Editing a nanobody against PqqD

The target is coenzyme PQQ synthesis protein D (PqqD) from Thermoactinomycetaceae, and the binder is a nanobody (VHH).

Target sequence: MKLALPDHVQISEVDGKYVLLDCRGNFFYTVSQSGAEFIEQVRQHGDMRRAIEKISMDHLVLFERVQDEMTSFADHLIQKGLLIKT

Starting binder: QVQLVQSGGGLVQAGGSLRLSCAASVRTTSFDIMGWYRQAPGKQRELVADISLDGLETYADSGKGRFTISRDNAKNTVYLQMNRLKPEDTAVYYCHAESYRRTPIDAWGQGTQVTVSS

The two are predicted to dock like this:
């Protein structure tokens, strides 16, 4: 699955934490460290499987566990308009 | 049938704090998102904050820096901590829980009045 960060969404890092800002809306979002790693991978290349593989390798967690968590996270971001399928 | 039981509202002076609670009749991990909406007289219901299963927290700008959502899965409960309350926060607050994966769920609490006096 290919994903992209919409142009109206900005991400900021403060002390290892990430905040997403939707420039069109009246909301802000906080994400976990692993969520921020996923978003950074999507920003770089948009490939969901590649992002999951890197997180799995970096944290020594089974691919299937990371896949389940990141699929749920991506679905929530899509529901919020913070990611789009391409 | 999913039930959401709300508590914690009431009357408070401006600058005060309240903590809203919402207990679910099923495990909170059954929902993709749980959160809080509010509706003031003559206004549309608006999102205040929600929290996803993976810990993504969403906040409306109107409560920026004052409201914190949290989830305690052991107690099947979601909380909204509201600090430095303003009269503009006066509304009926509704707990909401949804799932949009395999089995759609869209459940609402009955609402609780929050009144902030000057």
């Amino acid at each position: 699955m290919k994903l992209a960060l919409p142009d109206h969404v900005q991400i900021s890092e403060v002390d290892g934490k990430y905040v997403l800002l939707d420039c069109r809306g009246n909301f802000f979002y906080t994400v976990s460290q692993s969520g921020a790693e996923f978003i950074e991978q999507v920003r770089q290349h948009g490939d969901m499987r590649r992002a999951i593989e890197k997180i799995s390798m970096d944290h020594l967690v089974l691919f299937e566990r990371v896949q389940d968590e990141m699929t749920s996270f991506a679905d929530h971001l899509i529901q919020k308009g913070l990611l789009i399928k391409t | 049938q999913v039930q959401l039981v709300q508590s914690g509202g009431g009357l408070v002076q401006a600058g005060g704090s309240l903590r809203l609670s919402c207990a679910a009749s099923v495990r909170t991990t059954s929902f993709d998102i749980m959160g809080w909406y509010r509706q003031a007289p003559g206004k549309q219901r608006e999102l205040v904050a929600d929290i996803s299963l993976d810990g993504l927290e969403t906040y409306a700008d109107s409560g920026k820096g004052r409201f914190t959502i949290s989830r305690d899965n052991a107690k099947n409960t979601v909380y909204l901590q509201m600090n430095r309350l303003k009269p503009e926060d006066t509304a009926v607050y509704y707990c909401h829980a949804e799932s949009y994966r395999r089995t759609p769920i869209d459940a609402w609490g009955q609402g609780t009045q929050v009144t902030v006096s000057s």

The site on the target combines a strand (Phe27 to Val31), its flanking loops, and a helical face bearing Ser72, Phe73, His76, Leu77, Gln79 and Lys80. Numbering is sequential along each chain and follows no antibody scheme. All structures and outcomes here are computed predictions, not measurements. Each mutant is compared with the template, the best design so far.

Mutant 1. Y59F removes the hydroxyl from CDR2 Tyr59, which packs against target Phe28 and shares a backbone hydrogen bond with it. The edit leaves an equally good predicted binder and is not kept. Phe59 preserves both contacts, so the hydroxyl seems dispensable. Elsewhere, binder Tyr100 gains a hydrogen bond to target Gln79, and binder Thr58 loses one to target Lys80.

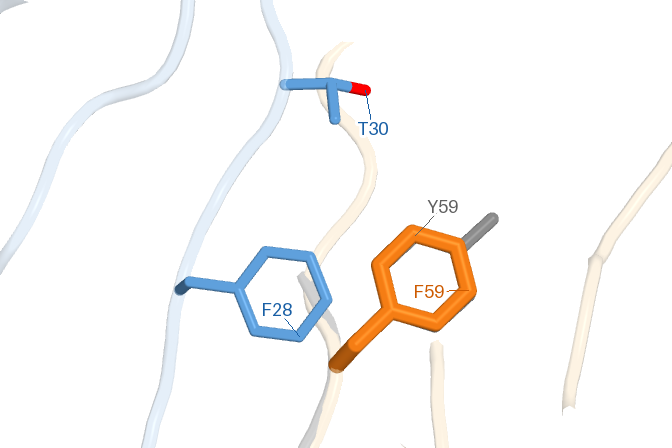
Y59F beside target Phe28 and Thr30, with the old side chain in gray, the new one in orange and target residues in blue. Here and below, any dashes link polar atoms that lie close in one sampled model; the text counts only contacts that most of the models share.

Mutant 2. E98S shortens and neutralizes CDR3 Glu98, which has no lasting target contact. The mutant is predicted to bind much like the template, which stays. Ser98 makes no steady contact either, probably explaining the indifference, although binder Leu56 picks up target Tyr29.

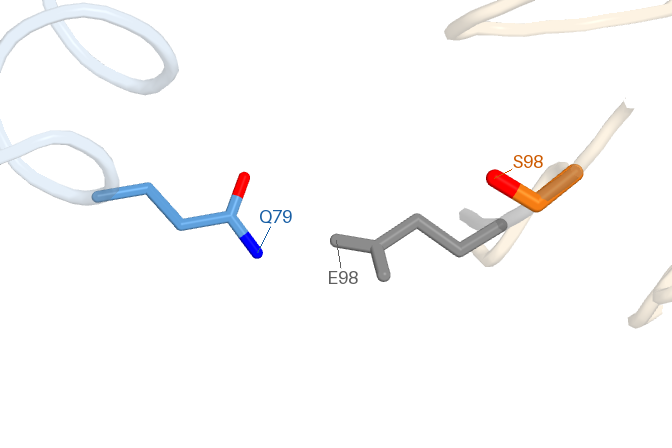
E98S with target Gln79.

Mutant 3. L56F puts an aromatic ring in place of CDR2 Leu56, which rests on target Phe73 and Leu77. The edit is unfavorable for predicted binding and is dropped. The mutant cannot be placed reliably on the target. Phenylalanine is still hydrophobic, so shape is the likely problem.

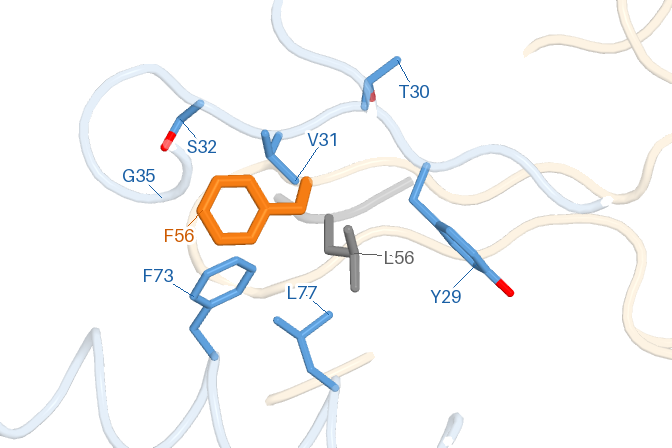
L56F among target Tyr29, Val31, Phe73 and Leu77.

Mutant 4. L53Y replaces CDR2 Leu53, which only grazes target His76. The result is a comparable binder in the model, and the template stands. Tyr53 hydrogen-bonds to target Ser72 and binder Ile33 meets His76, but the bond from binder Thr58 to target Lys80 disappears. Gains and losses may cancel.

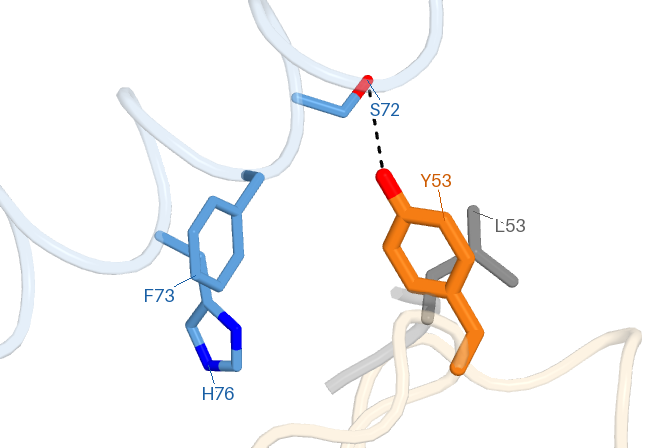
L53Y with target Ser72, Phe73 and His76.

Mutant 5. Y100R replaces CDR3 Tyr100, which hydrogen-bonds to target His76 and lies against His76 and Gln79. This mutant is predicted to bind more tightly and becomes the template. Arg100 merely brushes Gln79, while binder Leu56 gains packing on target Tyr29. Removing the ring may let CDR2 settle better, but the local contacts do not explain the gain.

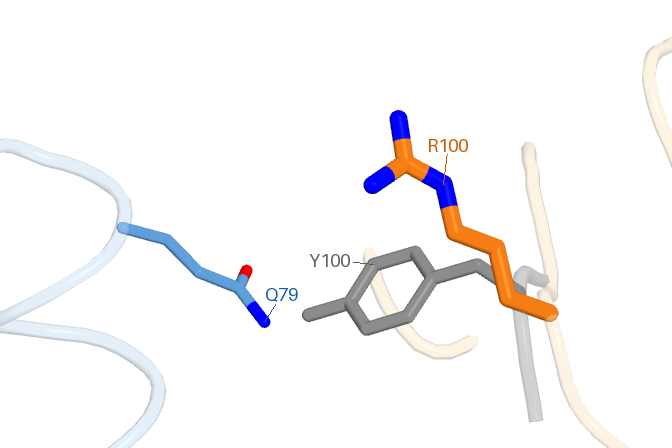
Y100R near target Gln79, with the old binder laid onto the new pose.

Mutant 6. R101K exchanges one positive side chain for another at CDR3 Arg101, which has no steady target contact. The edit is neutral for predicted binding and is not carried forward. Lys101 also stays clear of the target, so little changes.

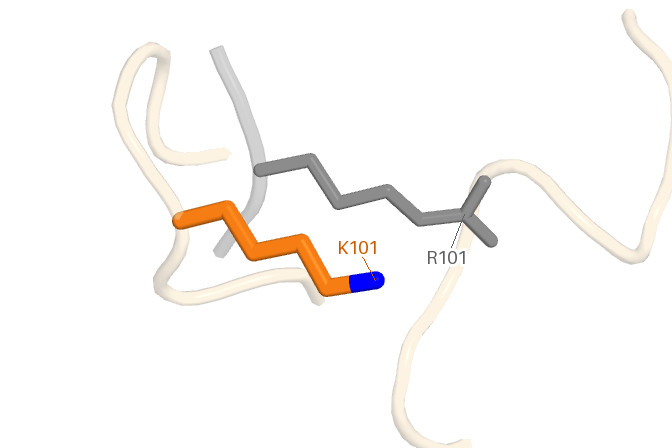
R101K, with no target residue close enough to draw.

Mutant 7. G55L adds a side chain at CDR2 Gly55, which lightly touches target Thr30. The modelled binder is about as good, so the template remains. Leu55 only skims target Thr30, Val31 and Ser32, probably burying little surface. Binder Ile33 and Ser52 gain packing on target His76, and binder Asp54 bonds to the backbone of target Phe73, but binder Leu56 loses target Lys80.

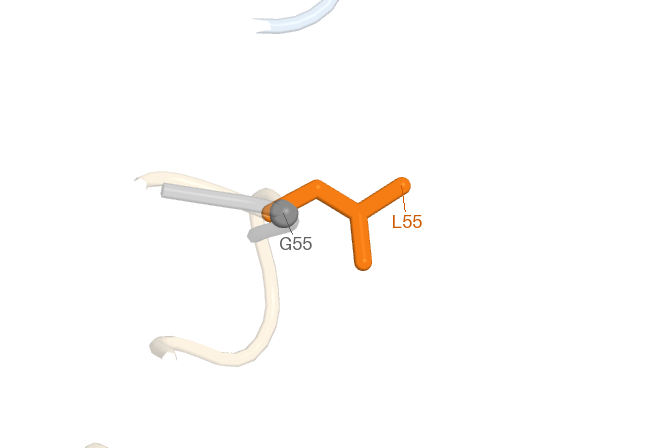
G55L, with no target residue near enough to be shown.

Mutant 8. T58D puts a negative charge at CDR2 Thr58, which sits against target Phe27 and Tyr29. The mutant is expected to bind far more loosely and is discarded. No dependable pose emerges. A carboxylate is costly to strip of water, and it probably suits these aromatic rings less than threonine's small, partly nonpolar side chain.

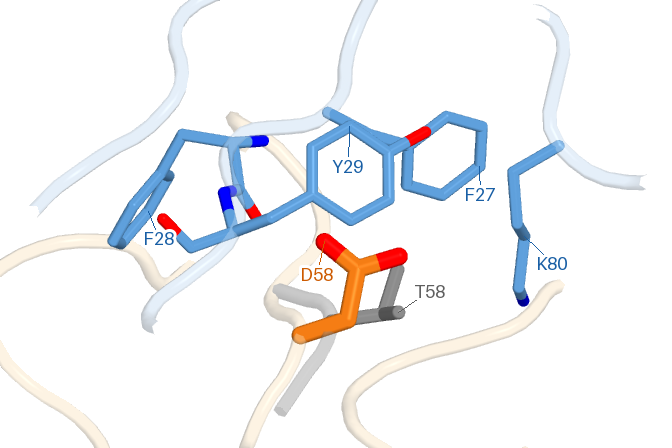
T58D, laid onto the template's pose, with target Phe27, Phe28, Tyr29 and Lys80.

Mutant 9. L56T shrinks binder Leu56, which in this template touches target Tyr29, His76, Leu77 and Lys80. The edit is strongly unfavorable for predicted binding and is rejected. The model finds no convincing placement. Threonine is shorter and more polar, and likely underfills the space between strand and helix.

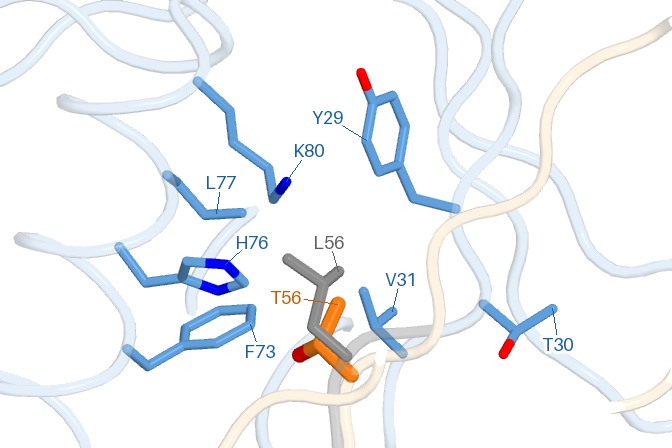
L56T among target Tyr29, Phe73, His76, Leu77 and Lys80.

Mutant 10. L56Y places a phenol ring at the same Leu56, against the same four target residues. It leaves a much weaker predicted binder, and leucine stays. The pose is uncertain. As with phenylalanine, a flat, rigid ring may fit poorly where a branched aliphatic chain fits well.

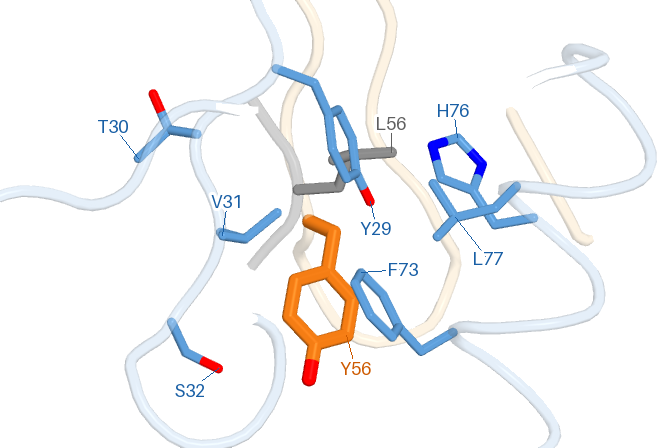
L56Y among target Tyr29, Phe73, His76 and Leu77.

Mutant 11. D50N removes the charge from CDR2 Asp50, which forms a salt bridge with target Lys80. The mutant is computed to bind about as well as the template, which is retained. Asn50 has no steady target contact, so the bridge appears to add little, perhaps because pairing the charges only just repays their loss of water.

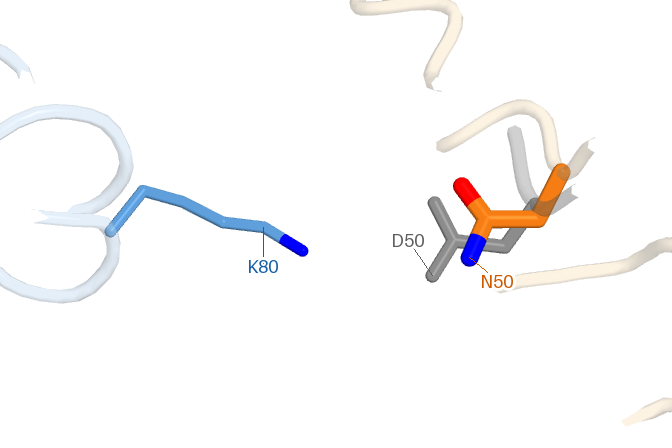
D50N with target Lys80.

Mutant 12. L56W puts the largest side chain at binder Leu56, amid target Tyr29, His76, Leu77 and Lys80. The edit is highly unfavorable in the prediction and is set aside. No trustworthy complex results. The indole is probably too bulky for the space, however hydrophobic it is.

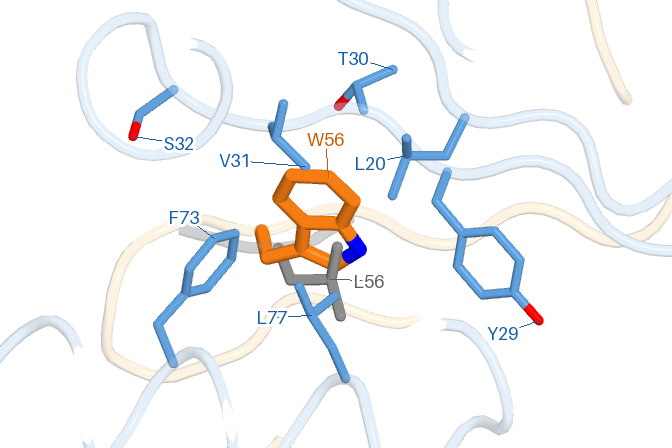
L56W, laid onto the template's pose, with target Tyr29, Val31, Phe73 and Leu77.

Mutant 13. F31I replaces CDR1 Phe31, which makes no steady target contact. The edit leaves a stronger predicted binder and joins Y100R in the template. Ile31 makes no steady contact either, but nearby binder Ile33 now packs against target His76. The effect is probably indirect, perhaps through the shape of CDR1. That same contact appears in mutants 4 and 7 without a gain, so it is an incomplete explanation.

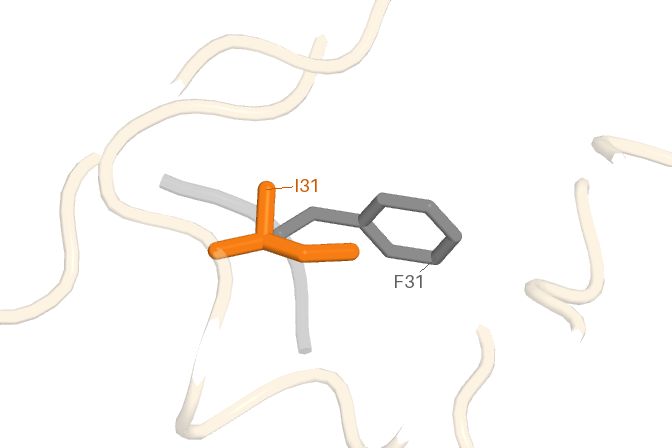
F31I, with no target residue within drawing range.

Mutant 14. L56Q introduces an amide at binder Leu56, which now contacts target Tyr29, Leu77 and Lys80. The mutant is predicted to bind much more loosely and is dropped. Its position on the target is unresolved. Glutamine is near leucine in size, which suggests that nonpolar character matters here as well as volume.

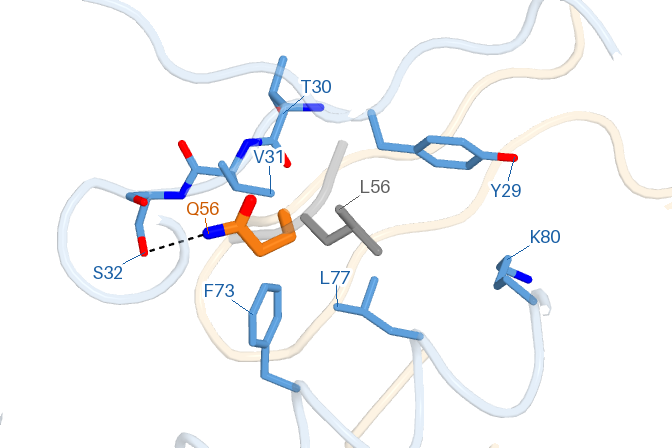
L56Q among target Tyr29, Phe73, Leu77 and Lys80.

Mutant 15. D50Y puts a large ring at binder Asp50, the salt-bridge partner of target Lys80. The edit is very unfavorable for modelled binding, and aspartate stays. The mutant has no reliable pose. Since asparagine gives up the bridge at no evident cost, crowding is the likelier cause.

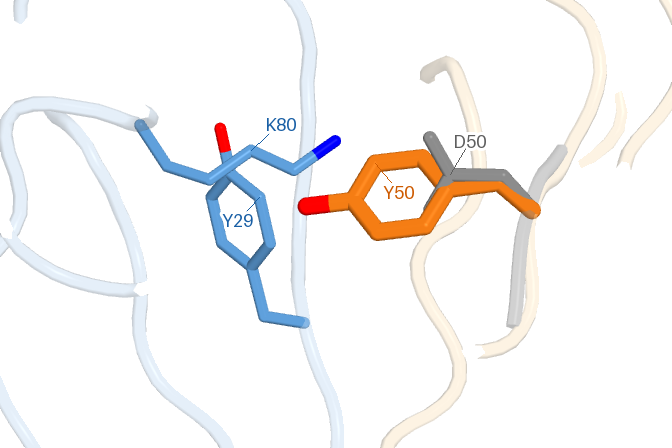
D50Y, laid onto the template's pose, with target Tyr29 and Lys80.

Mutant 16. T58L makes binder Thr58, which lies on target Phe27 and Tyr29, larger and fully nonpolar. This leaves a far weaker predicted binder and is not kept. The model cannot settle on a pose. With both aspartate and leucine faring badly, the position may need threonine's compact shape, whose branching next to the backbone also favors a strand.

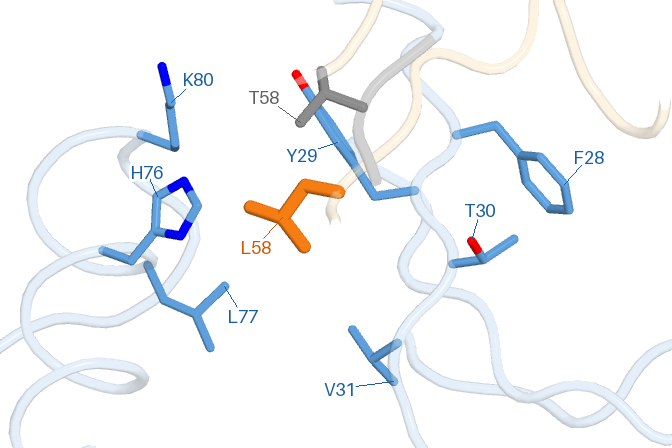
T58L with target Phe28, Tyr29, Leu77 and Lys80.

Mutant 17. D32E lengthens CDR1 Asp32, which makes only glancing contact with target His76. The mutant is expected to bind like the template, which is unchanged. Glu32 has no lasting contact, consistent with a position at the rim of the interface.

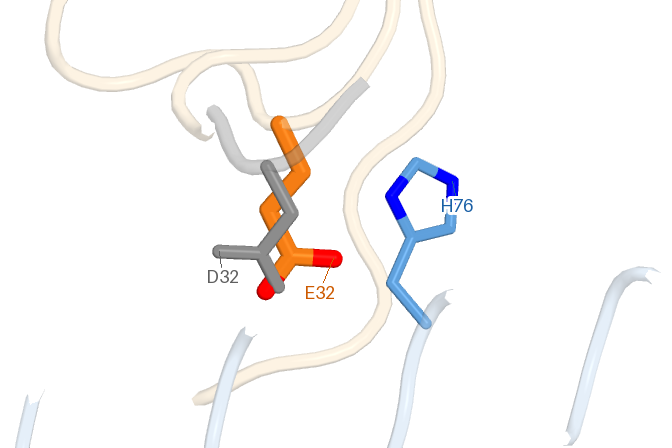
D32E with target His76.

Mutant 18. E57V replaces CDR2 Glu57, which has a backbone-to-backbone hydrogen bond with target Thr30 and a second hydrogen bond to that residue. The edit is favorable for predicted binding and enters the template. Val57 keeps only the backbone bond. Valine prefers strand geometry, so it may steady the pairing with the target strand by more than the lost bond is worth.

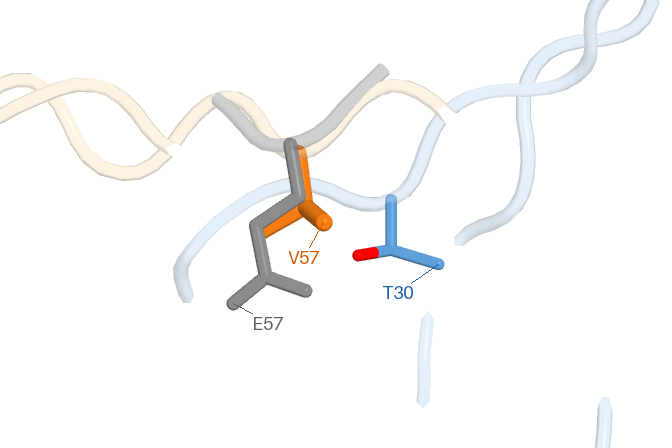
E57V with target Thr30.

Mutant 19. L56E places a carboxylate at binder Leu56, which packs against target Tyr29, His76, Leu77 and Lys80. The edit leaves a much weaker binder in the model and is discarded. No credible pose is found. Although Lys80 is close, burying a charge among nonpolar groups probably costs too much.

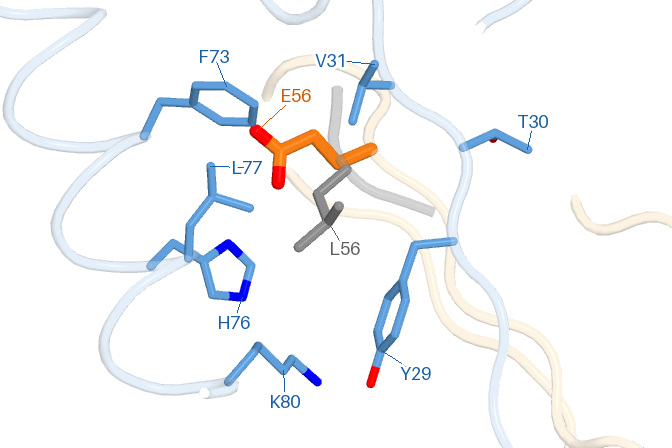
L56E, laid onto the template's pose, with target Tyr29, Phe73, His76, Leu77 and Lys80.

The best design is mutant 18, which carries F31I, E57V and Y100R. It is predicted to bind far better than the start, and its interface is modelled with confidence.

Final binder: QVQLVQSGGGLVQAGGSLRLSCAASVRTTSIDIMGWYRQAPGKQRELVADISLDGLVTYADSGKGRFTISRDNAKNTVYLQMNRLKPEDTAVYYCHAESRRRTPIDAWGQGTQVTVSS

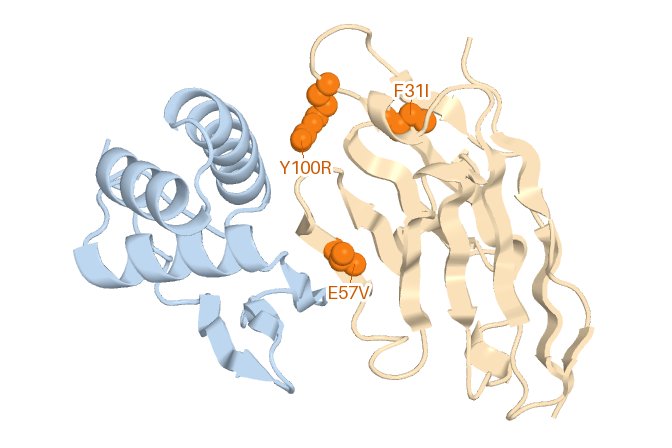
The final complex, with the target in pale blue, the binder in pale orange and the side chains that differ from the start as orange spheres.

The predictions favor a binder that pairs with the target's strand, through backbone hydrogen bonds from binder Val57, Tyr59 and Asp61 to target Thr30, Phe28 and Asn26. Valine does better than glutamate at 57, and either tyrosine or phenylalanine serves at 59. Framework Leu47 and Ala60 cover target Phe27, and framework Lys64 lies on target Phe28, though these positions are untested.

The most demanding side chains are binder Leu56, packed against target Tyr29, His76, Leu77 and Lys80, and binder Thr58, against target Phe27 and Tyr29. The predictions favor keeping both. Aromatic, polar and acidic replacements all lose at 56, as do aspartate and leucine at 58. Binder position 50 seems to need a small side chain more than a charge, so a ring is best avoided there.

Along the target's helix, the final model has binder Ile33 and Asp54 at His76, Asp54 also on Phe73, and binder Arg100 and Arg101 hydrogen-bonded to Gln79 and Ser72. The predictions prefer arginine to tyrosine at 100 and isoleucine to phenylalanine at 31, possibly for indirect reasons. The edits tried at binder positions 32, 53, 55, 98 and 101 make little difference, and an added hydrogen bond or light touch at the rim does not by itself improve predicted binding.